Redesigning a nanobody against radial spoke head 1 homolog

The starting design was a 124-residue nanobody, modelled with its three CDR loops lying mostly across the strands of radial spoke head 1 homolog. All structures and binding effects here were predicted from computer models, not measured.

Target sequence: MSDVGSEDFDDDQGYLGEYEGDRNEAGERHGVGRAVLPNGDTYQGMYENGKRSGQGTYRFKNGARYIGEYYQNLKHGHGIFYYPDGSKYEGSWVDDQRQGHGLYTYPNQDTYEGEWLHHQRNGQGIYHYNDTGSRYMGTWVMGKMESAGEFIHLNHRYQGNFLNNNPSGPGKYVFEIGCEQHGEYLQVDQDRADADEDDIVSTMVLKWKPKAVTGLSLWTPAKDPSSDGEGLASADEKGGSEPPAPET

Starting nanobody: QVQLVESGGGLVQAGGSLTLSCVASGRTYSIGATGWFRQAPGKEREFVAAISLSGSSTNYADSVKGRFTISRDDAKNTVYLQMNSLKPEETAVYYCAAGRFYLGFTREDGIDYWGQGTQVTVSS

Structure prediction before any mutation:
Amino acid sequence: MSDVGSEDFDDDQGYLGEYEGDRNEAGERHGVGRAVLPNGDTYQGMYENGKRSGQGTYRFKNGARYIGEYYQNLKHGHGIFYYPDGSKYEGSWVDDQRQGHGLYTYPNQDTYEGEWLHHQRNGQGIYHYNDTGSRYMGTWVMGKMESAGEFIHLNHRYQGNFLNNNPSGPGKYVFEIGCEQHGEYLQVDQDRADADEDDIVSTMVLKWKPKAVTGLSLWTPAKDPSSDGEGLASADEKGGSEPPAPET
Amino acid sequence: QVQLVESGGGLVQAGGSLTLSCVASGRTYSIGATGWFRQAPGKEREFVAAISLSGSSTNYADSVKGRFTISRDDAKNTVYLQMNSLKPEETAVYYCAAGRFYLGFTREDGIDYWGQGTQVTVSS
Repeated sequence: MSDVGSEDFDDDQGYLGEYEGDRNEAGERHGVGRAVLPNGDTYQGMYENGKRSGQGTYRFKNGARYIGEYYQNLKHGHGIFYYPDGSKYEGSWVDDQRQGHGLYTYPNQDTYEGEWLHHQRNGQGIYHYNDTGSRYMGTWVMGKMESAGEFIHLNHRYQGNFLNNNPSGPGKYVFEIGCEQHGEYLQVDQDRADADEDDIVSTMVLKWKPKAVTGLSLWTPAKDPSSDGEGLASADEKGGSEPPAPET
Repeated sequence: QVQLVESGGGLVQAGGSLTLSCVASGRTYSIGATGWFRQAPGKEREFVAAISLSGSSTNYADSVKGRFTISRDDAKNTVYLQMNSLKPEETAVYYCAAGRFYLGFTREDGIDYWGQGTQVTVSS
């Protein structure tokens, strides 16, 4: 879906466009206008000296649309892009690219809000998993969770380092009652013994190696811990699914 | 569900400084941004500043840019508003606010939780 949202331009010499609106003294589109482009897309908004510049709305034939700022025919400034699959991006645009601070809402209602560079999640950002209410907060590099980060769940959190969307190296689980389990995630290769295919499926499995428990409170009989016991030592808990890549 | 408690308001002379604090408690896992609004007597409540949960993004009303600084202390679950070079027209009740998203925080309809407010009075 990389071509979804590509805009047509009125300077295409092979097609006739239609225009209703103001013009400057040179006869160029200028001020408020409405255009039907040769490919059937529409634009309504500001022009400056023949180019879309200022506020405008661009509607694609495929149902996508952009509502926001333009500079010299390029999405530039604040804008909202609605994708055909029902997802959307609202935020900063630099020269037709999602860049700066932005909020992406996925079709499943997951969200990413944070920094963007060249259409990718990049910098600090928060991913929200709609089904569980869990969140990832941390560093993103080229669309992937990297370096320092934290998974936040209802009754516990994981704080550590990430590589290629996976927890890696030292980290800790922090539980609502204040108990912490320190350890590290290790990446090991593991063949699936129950695979029925013609070739062996080699999988990379993340294993949590606990090392220490700190911050234990004195137990009292009238208090129920809110911790999920499986979250304390689950060897395969990655802290959620890899977030989907945004459409470009 | 989420409680926001402001502190640090008071009386200050024009040109002076004041730091406001906002402590969040309760089920804060749904908050993505925290910030400040203010309401002067007889006026509508207006946006002042916001900071994203990660701390990576901040936004300010044009009238306060360069004089006010918003920051957060994750260990204390506290957001601060440092106000410098205060003017008499900045006399208002200052409200801590929290919402799910940083984007669109400048409008009241993006706010899910409000504090009770703290009075700031700037004398001439």

Numbering runs sequentially along each chain, without an antibody scheme. In CDR1, Tyr29 and Ile31 made backbone hydrogen bonds to target Arg135. In CDR2, Leu53 rested on target Ile126 and Met137, and Ser57 hydrogen-bonded to target His101. CDR3 ran along a strand, with Tyr102 and Leu103 making backbone hydrogen bonds to target Glu113. Both chains have a Leu103, so I specify the target's whenever it appears.

The first variant, Thr28Ser with Phe101Arg, ranked worse than the start. Thr28 had only grazed target Arg135, whereas Phe101 had covered target Leu103, Thr111 and Glu113. The variant could not be placed reliably, so its contacts are unknown, but a flexible, charged chain plausibly made a poor substitute for the ring.

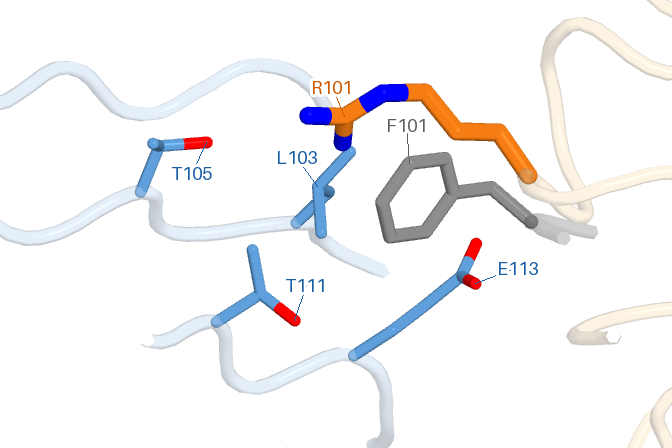
Phe101Arg overlaid on the starting pose near target Leu103, Thr111 and Glu113, with the old side chain gray, the new one orange and target residues blue. Each close-up shows one of several predicted models, with close polar atoms joined by dashes; the text follows the consensus of the predictions, so the two can differ.

Ile31Val with Leu53Ala was expected to hurt binding, and its position was uncertain too. Valine could in principle keep the backbone bond to target Arg135. Alanine, however, probably could not reach target Ile126 and Met137 as leucine had.

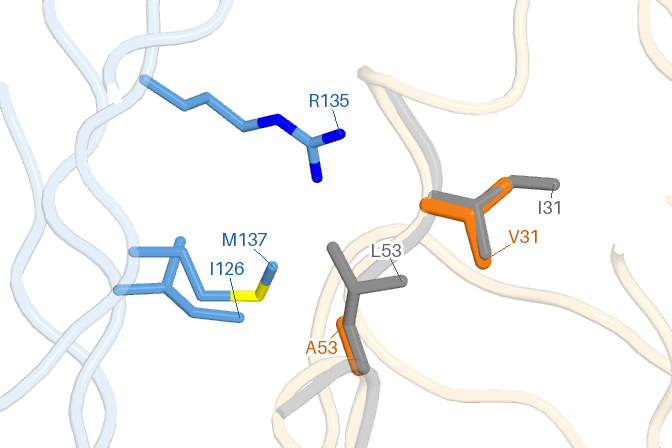
Leu53Ala and Ile31Val on the starting pose, with target Ile126, Arg135 and Met137.

Ser56Gly with Arg100Leu ranked below the start. Ser56 had lightly touched target Glu115 and Gln124, and Arg100 had hydrogen-bonded to target His128. No dependable model emerged. Glycine may have loosened CDR2, or leucine may have suited its polar surroundings poorly.

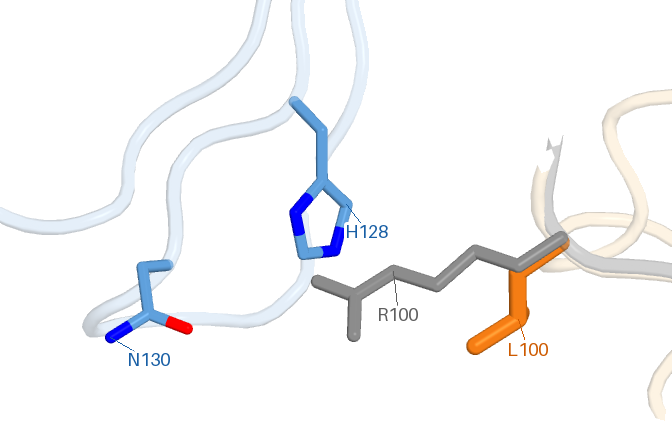
Arg100Leu on the starting pose, beside target His128 and Asn130.

Ser54Asp with Leu103Tyr also ranked worse, with no clear placement. Ser54 had just brushed target Gln124, while the binder's Leu103 had nestled against target Glu90 and Leu103. Tyrosine may have fitted awkwardly there, or aspartate may have been unwelcome on this acidic target.

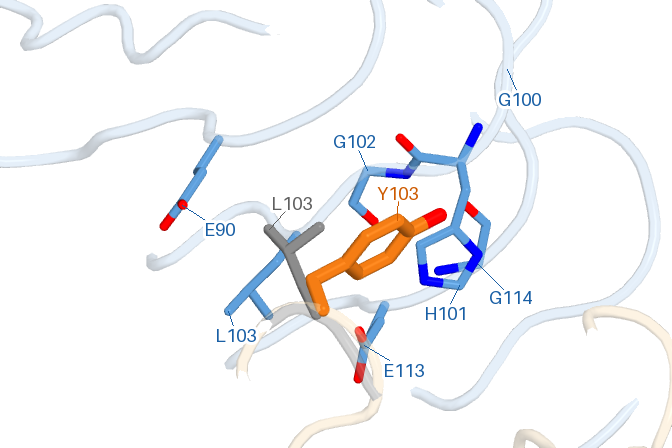
Leu103Tyr on the starting pose, among target Glu90, His101, Leu103 and Glu113.

Arg100Gln with Gly104Arg was expected to help, and became the current lead. Gln100 gave up the hydrogen bond to target His128 and made only light contact. Where glycine had made no lasting contact, Arg104 formed a salt bridge with target Glu90, despite the like charge of target Lys88 nearby. The binder's Leu103 also gained packing on target His101. The salt bridge is an attractive explanation, though neither replacement was tested alone.

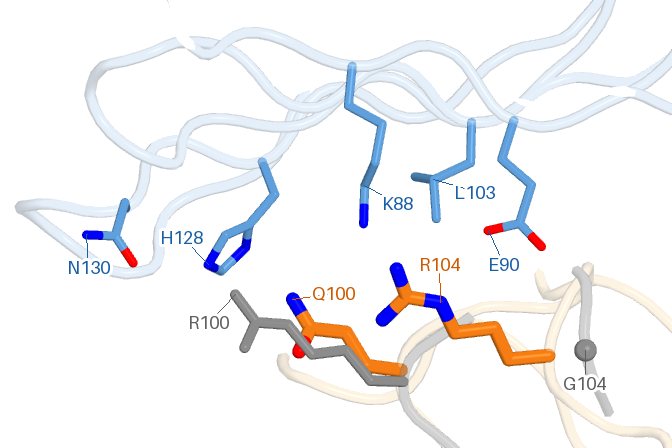
Arg100Gln and Gly104Arg, with target Lys88, Glu90 and His128.

Ser30Tyr with Leu53His ranked far better than that lead and replaced it. Ser30 had scarcely met target Arg135, but Tyr30 made a backbone hydrogen bond to it and packed against both it and target Ile152. Aromatic rings can lie well along arginine side chains, which may explain the fit. His53 kept target Met137 but lost Ile126. Meanwhile, Tyr29 moved from target Leu154 to Ile152 and Arg157, and Ser56 traded contact with target Gln124 for a hydrogen bond to Glu115.

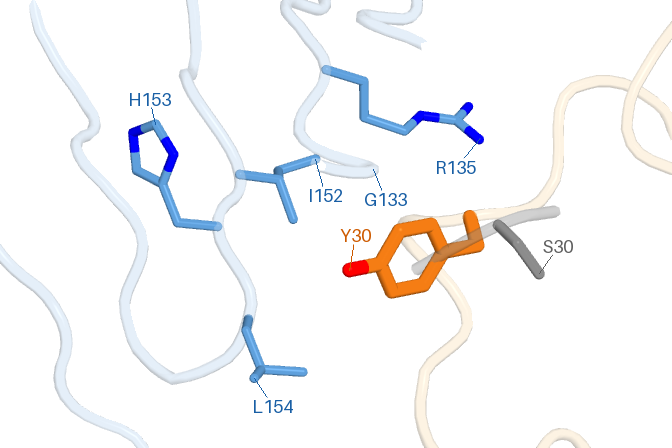
Ser30Tyr, with target Arg135, Ile152 and Leu154.

Ser57Leu with Arg104Ser was expected to hurt badly. The models gave no trustworthy arrangement, but leucine's side chain cannot hydrogen-bond to target His101, and serine cannot form a salt bridge with target Glu90. Either loss could have mattered.

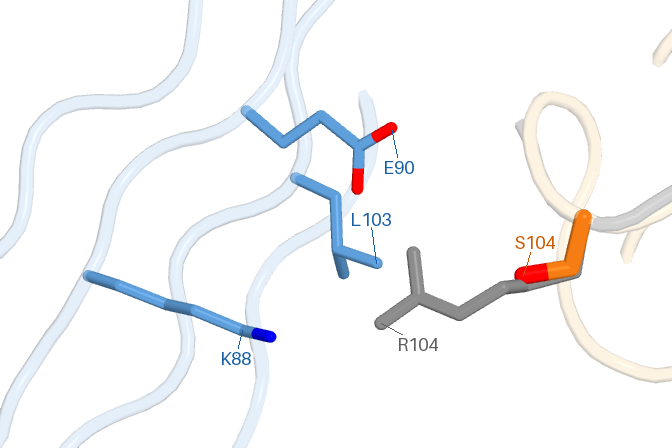
Arg104Ser on the lead's pose, near target Lys88 and Glu90.

Gln100Asn with Leu103Ala ranked far worse and left the placement unresolved. Gln100 had been only marginally involved, whereas the binder's Leu103 had packed against target His101, Gly102 and Leu103. Trimming it to a methyl group probably left that patch uncovered.

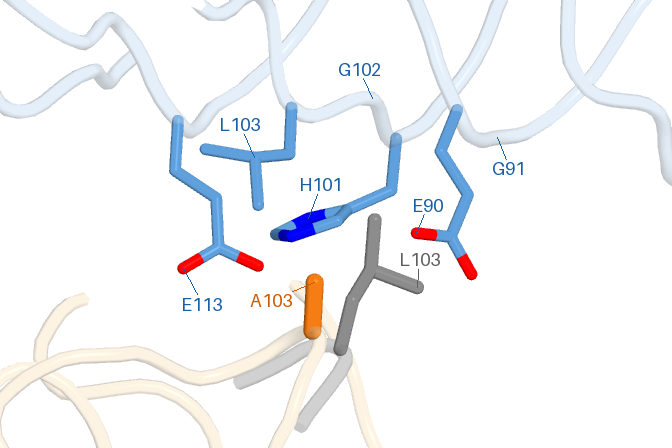
Leu103Ala on the lead's pose, with target His101, Gly102 and Leu103.

Tyr30Lys with Tyr102Arg fell far down the ranking, again without a reliable model. Tyr30 had lain on target Arg135 and Ile152, and Tyr102 on target His101. Both rings gave way to flexible, positive chains, and Arg135 might have repelled the lysine.

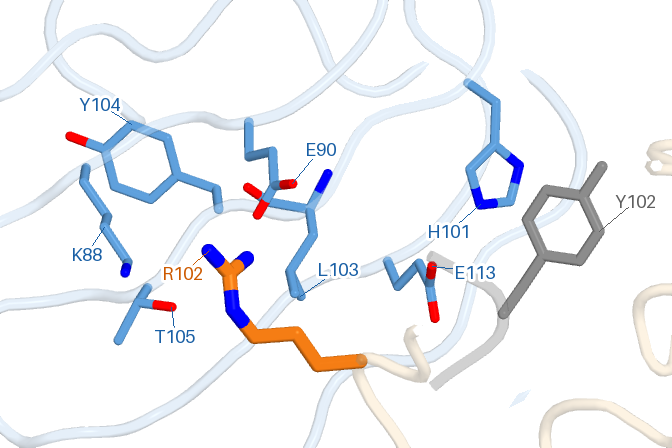
Tyr102Arg on the lead's pose, near target Glu90, His101 and Glu113.

Phe101Leu with Leu103Phe ranked far worse than the current lead. Here the nanobody shifted. Leu101 touched target Glu113 and Ile126 but lost target Leu103 and Thr111. Phe103 kept the backbone bond to target Glu113 and packed on it and Glu90, but left His101. Binder Ser52 and Ser56 picked up target His101, and Tyr30 reached target Met137. However, Tyr30 lost its bond to target Arg135, and Tyr29 came off target Ile152 and Arg157. Swapping the side chains in CDR3 seems to have disturbed CDR1 as well.

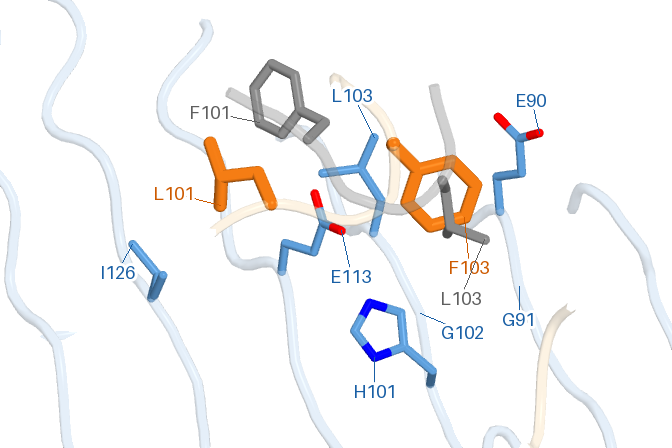
Leu103Phe and Phe101Leu, with target Glu90, His101, Leu103, Glu113 and Ile126.

His53Trp with Phe101Tyr was expected to help, and took over as the current lead. Histidine had packed only on target Met137, while the broader tryptophan spanned Gln124, Gly125, Ile126 and Met137. Glycine's lack of a side chain probably left room for the ring. Tyr101 retained phenylalanine's packing and added a hydrogen bond to target Thr111. Together, these gains apparently outweighed the loss of Ser56's bond to target Glu115.

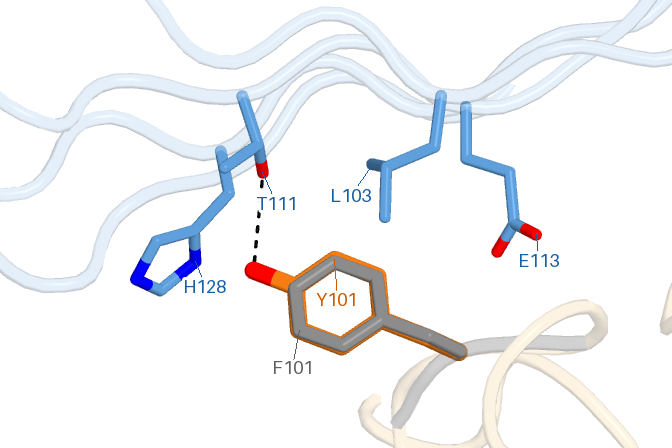
Phe101Tyr, with target Leu103, Thr111 and Glu113.

Trp53Leu with Gln100Arg, both returns to starting residues, ranked far worse. No convincing placement was found. Leucine presumably covered less of the patch around target Gly125 and Met137. Arginine replaced a glutamine that had only skimmed target Glu113, His128 and Arg135, and its share of the decline is unclear.

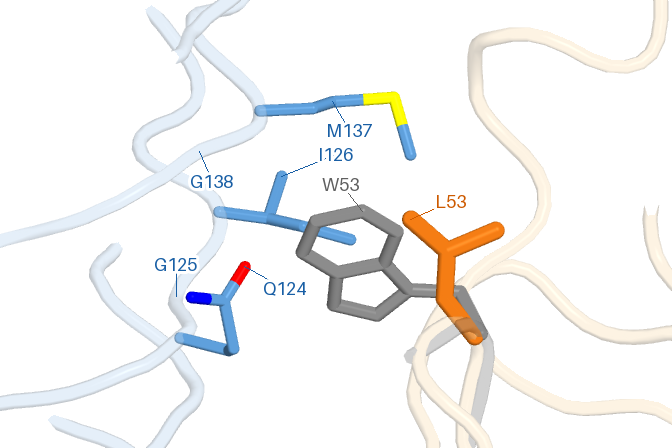
Trp53Leu on the lead's pose, over target Gln124, Gly125, Ile126 and Met137.

For Tyr30Trp with Tyr102Lys, the prediction was much weaker binding, with an uncertain orientation. Tryptophan may have been too bulky beside target Arg135 and Ile152. Alternatively, lysine may have been a poor replacement for the ring on target His101, as arginine might have been earlier.

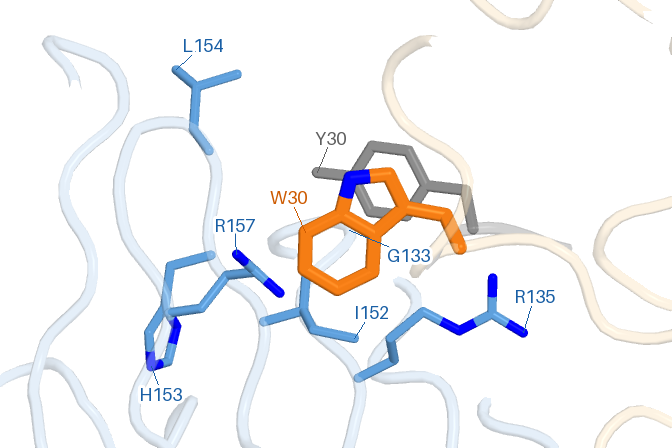
Tyr30Trp on the lead's pose, near target Arg135, Ile152 and Arg157.

Tyr29Trp with Trp53Met ranked far below the current lead. Trp29 kept target Ile152 but lost Arg157, while Met53 kept target Ile126 and Met137 but lost Gln124 and Gly125. Both positions covered less of the target, so a larger ring at 29 had not bought more contact.

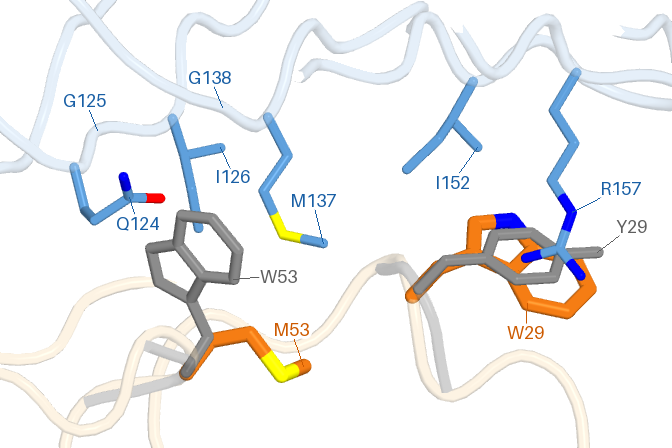
Trp53Met and Tyr29Trp, with target Gln124, Gly125, Ile126, Met137, Ile152 and Arg157.

The best design overall was therefore the lead established by His53Trp and Phe101Tyr. It differed from the start by Ser30Tyr, Leu53Trp, Arg100Gln, Phe101Tyr and Gly104Arg, ranked far better, and had a confidently modelled interface.

Final nanobody: QVQLVESGGGLVQAGGSLTLSCVASGRTYYIGATGWFRQAPGKEREFVAAISWSGSSTNYADSVKGRFTISRDDAKNTVYLQMNSLKPEETAVYYCAAGQYYLRFTREDGIDYWGQGTQVTVSS

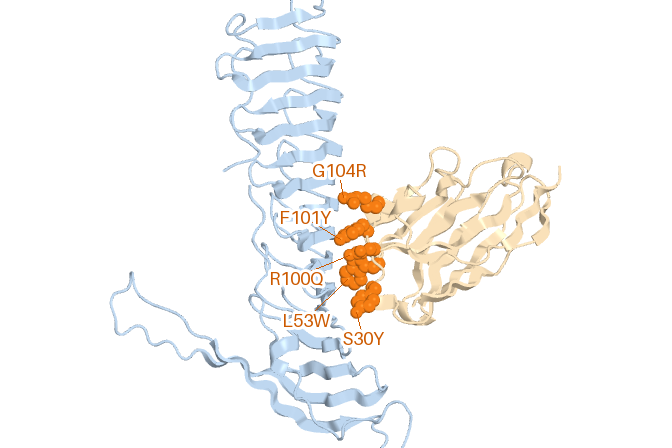
The final complex, with the target pale blue, the nanobody pale orange and side chains changed from the start shown as orange spheres.

For this target, the predictions favored aromatic rings laid across the strands, with polar contacts around them. In CDR1, that meant tyrosines at 29 and 30 against target Ile152, Arg157 and Arg135, alongside a salt bridge from the unchanged Arg27 to target Glu176. In CDR2, it meant a broad tryptophan at 53 over target Gly125, Ile126 and Met137, and serine at 57 bonding to target His101. In CDR3, they favored tyrosine at 101 reaching target Thr111, tyrosine at 102 and leucine at 103 with their backbones bonded to target Glu113, and arginine at 104 paired with target Glu90.

The predictions argued against positive chains in place of the rings at 30, 101 and 102, tryptophan at 29 or 30, giving up the ring at 53, and either shrinking or enlarging the leucine at 103. Every replacement was tried with a partner, so each single-position preference remains an inference.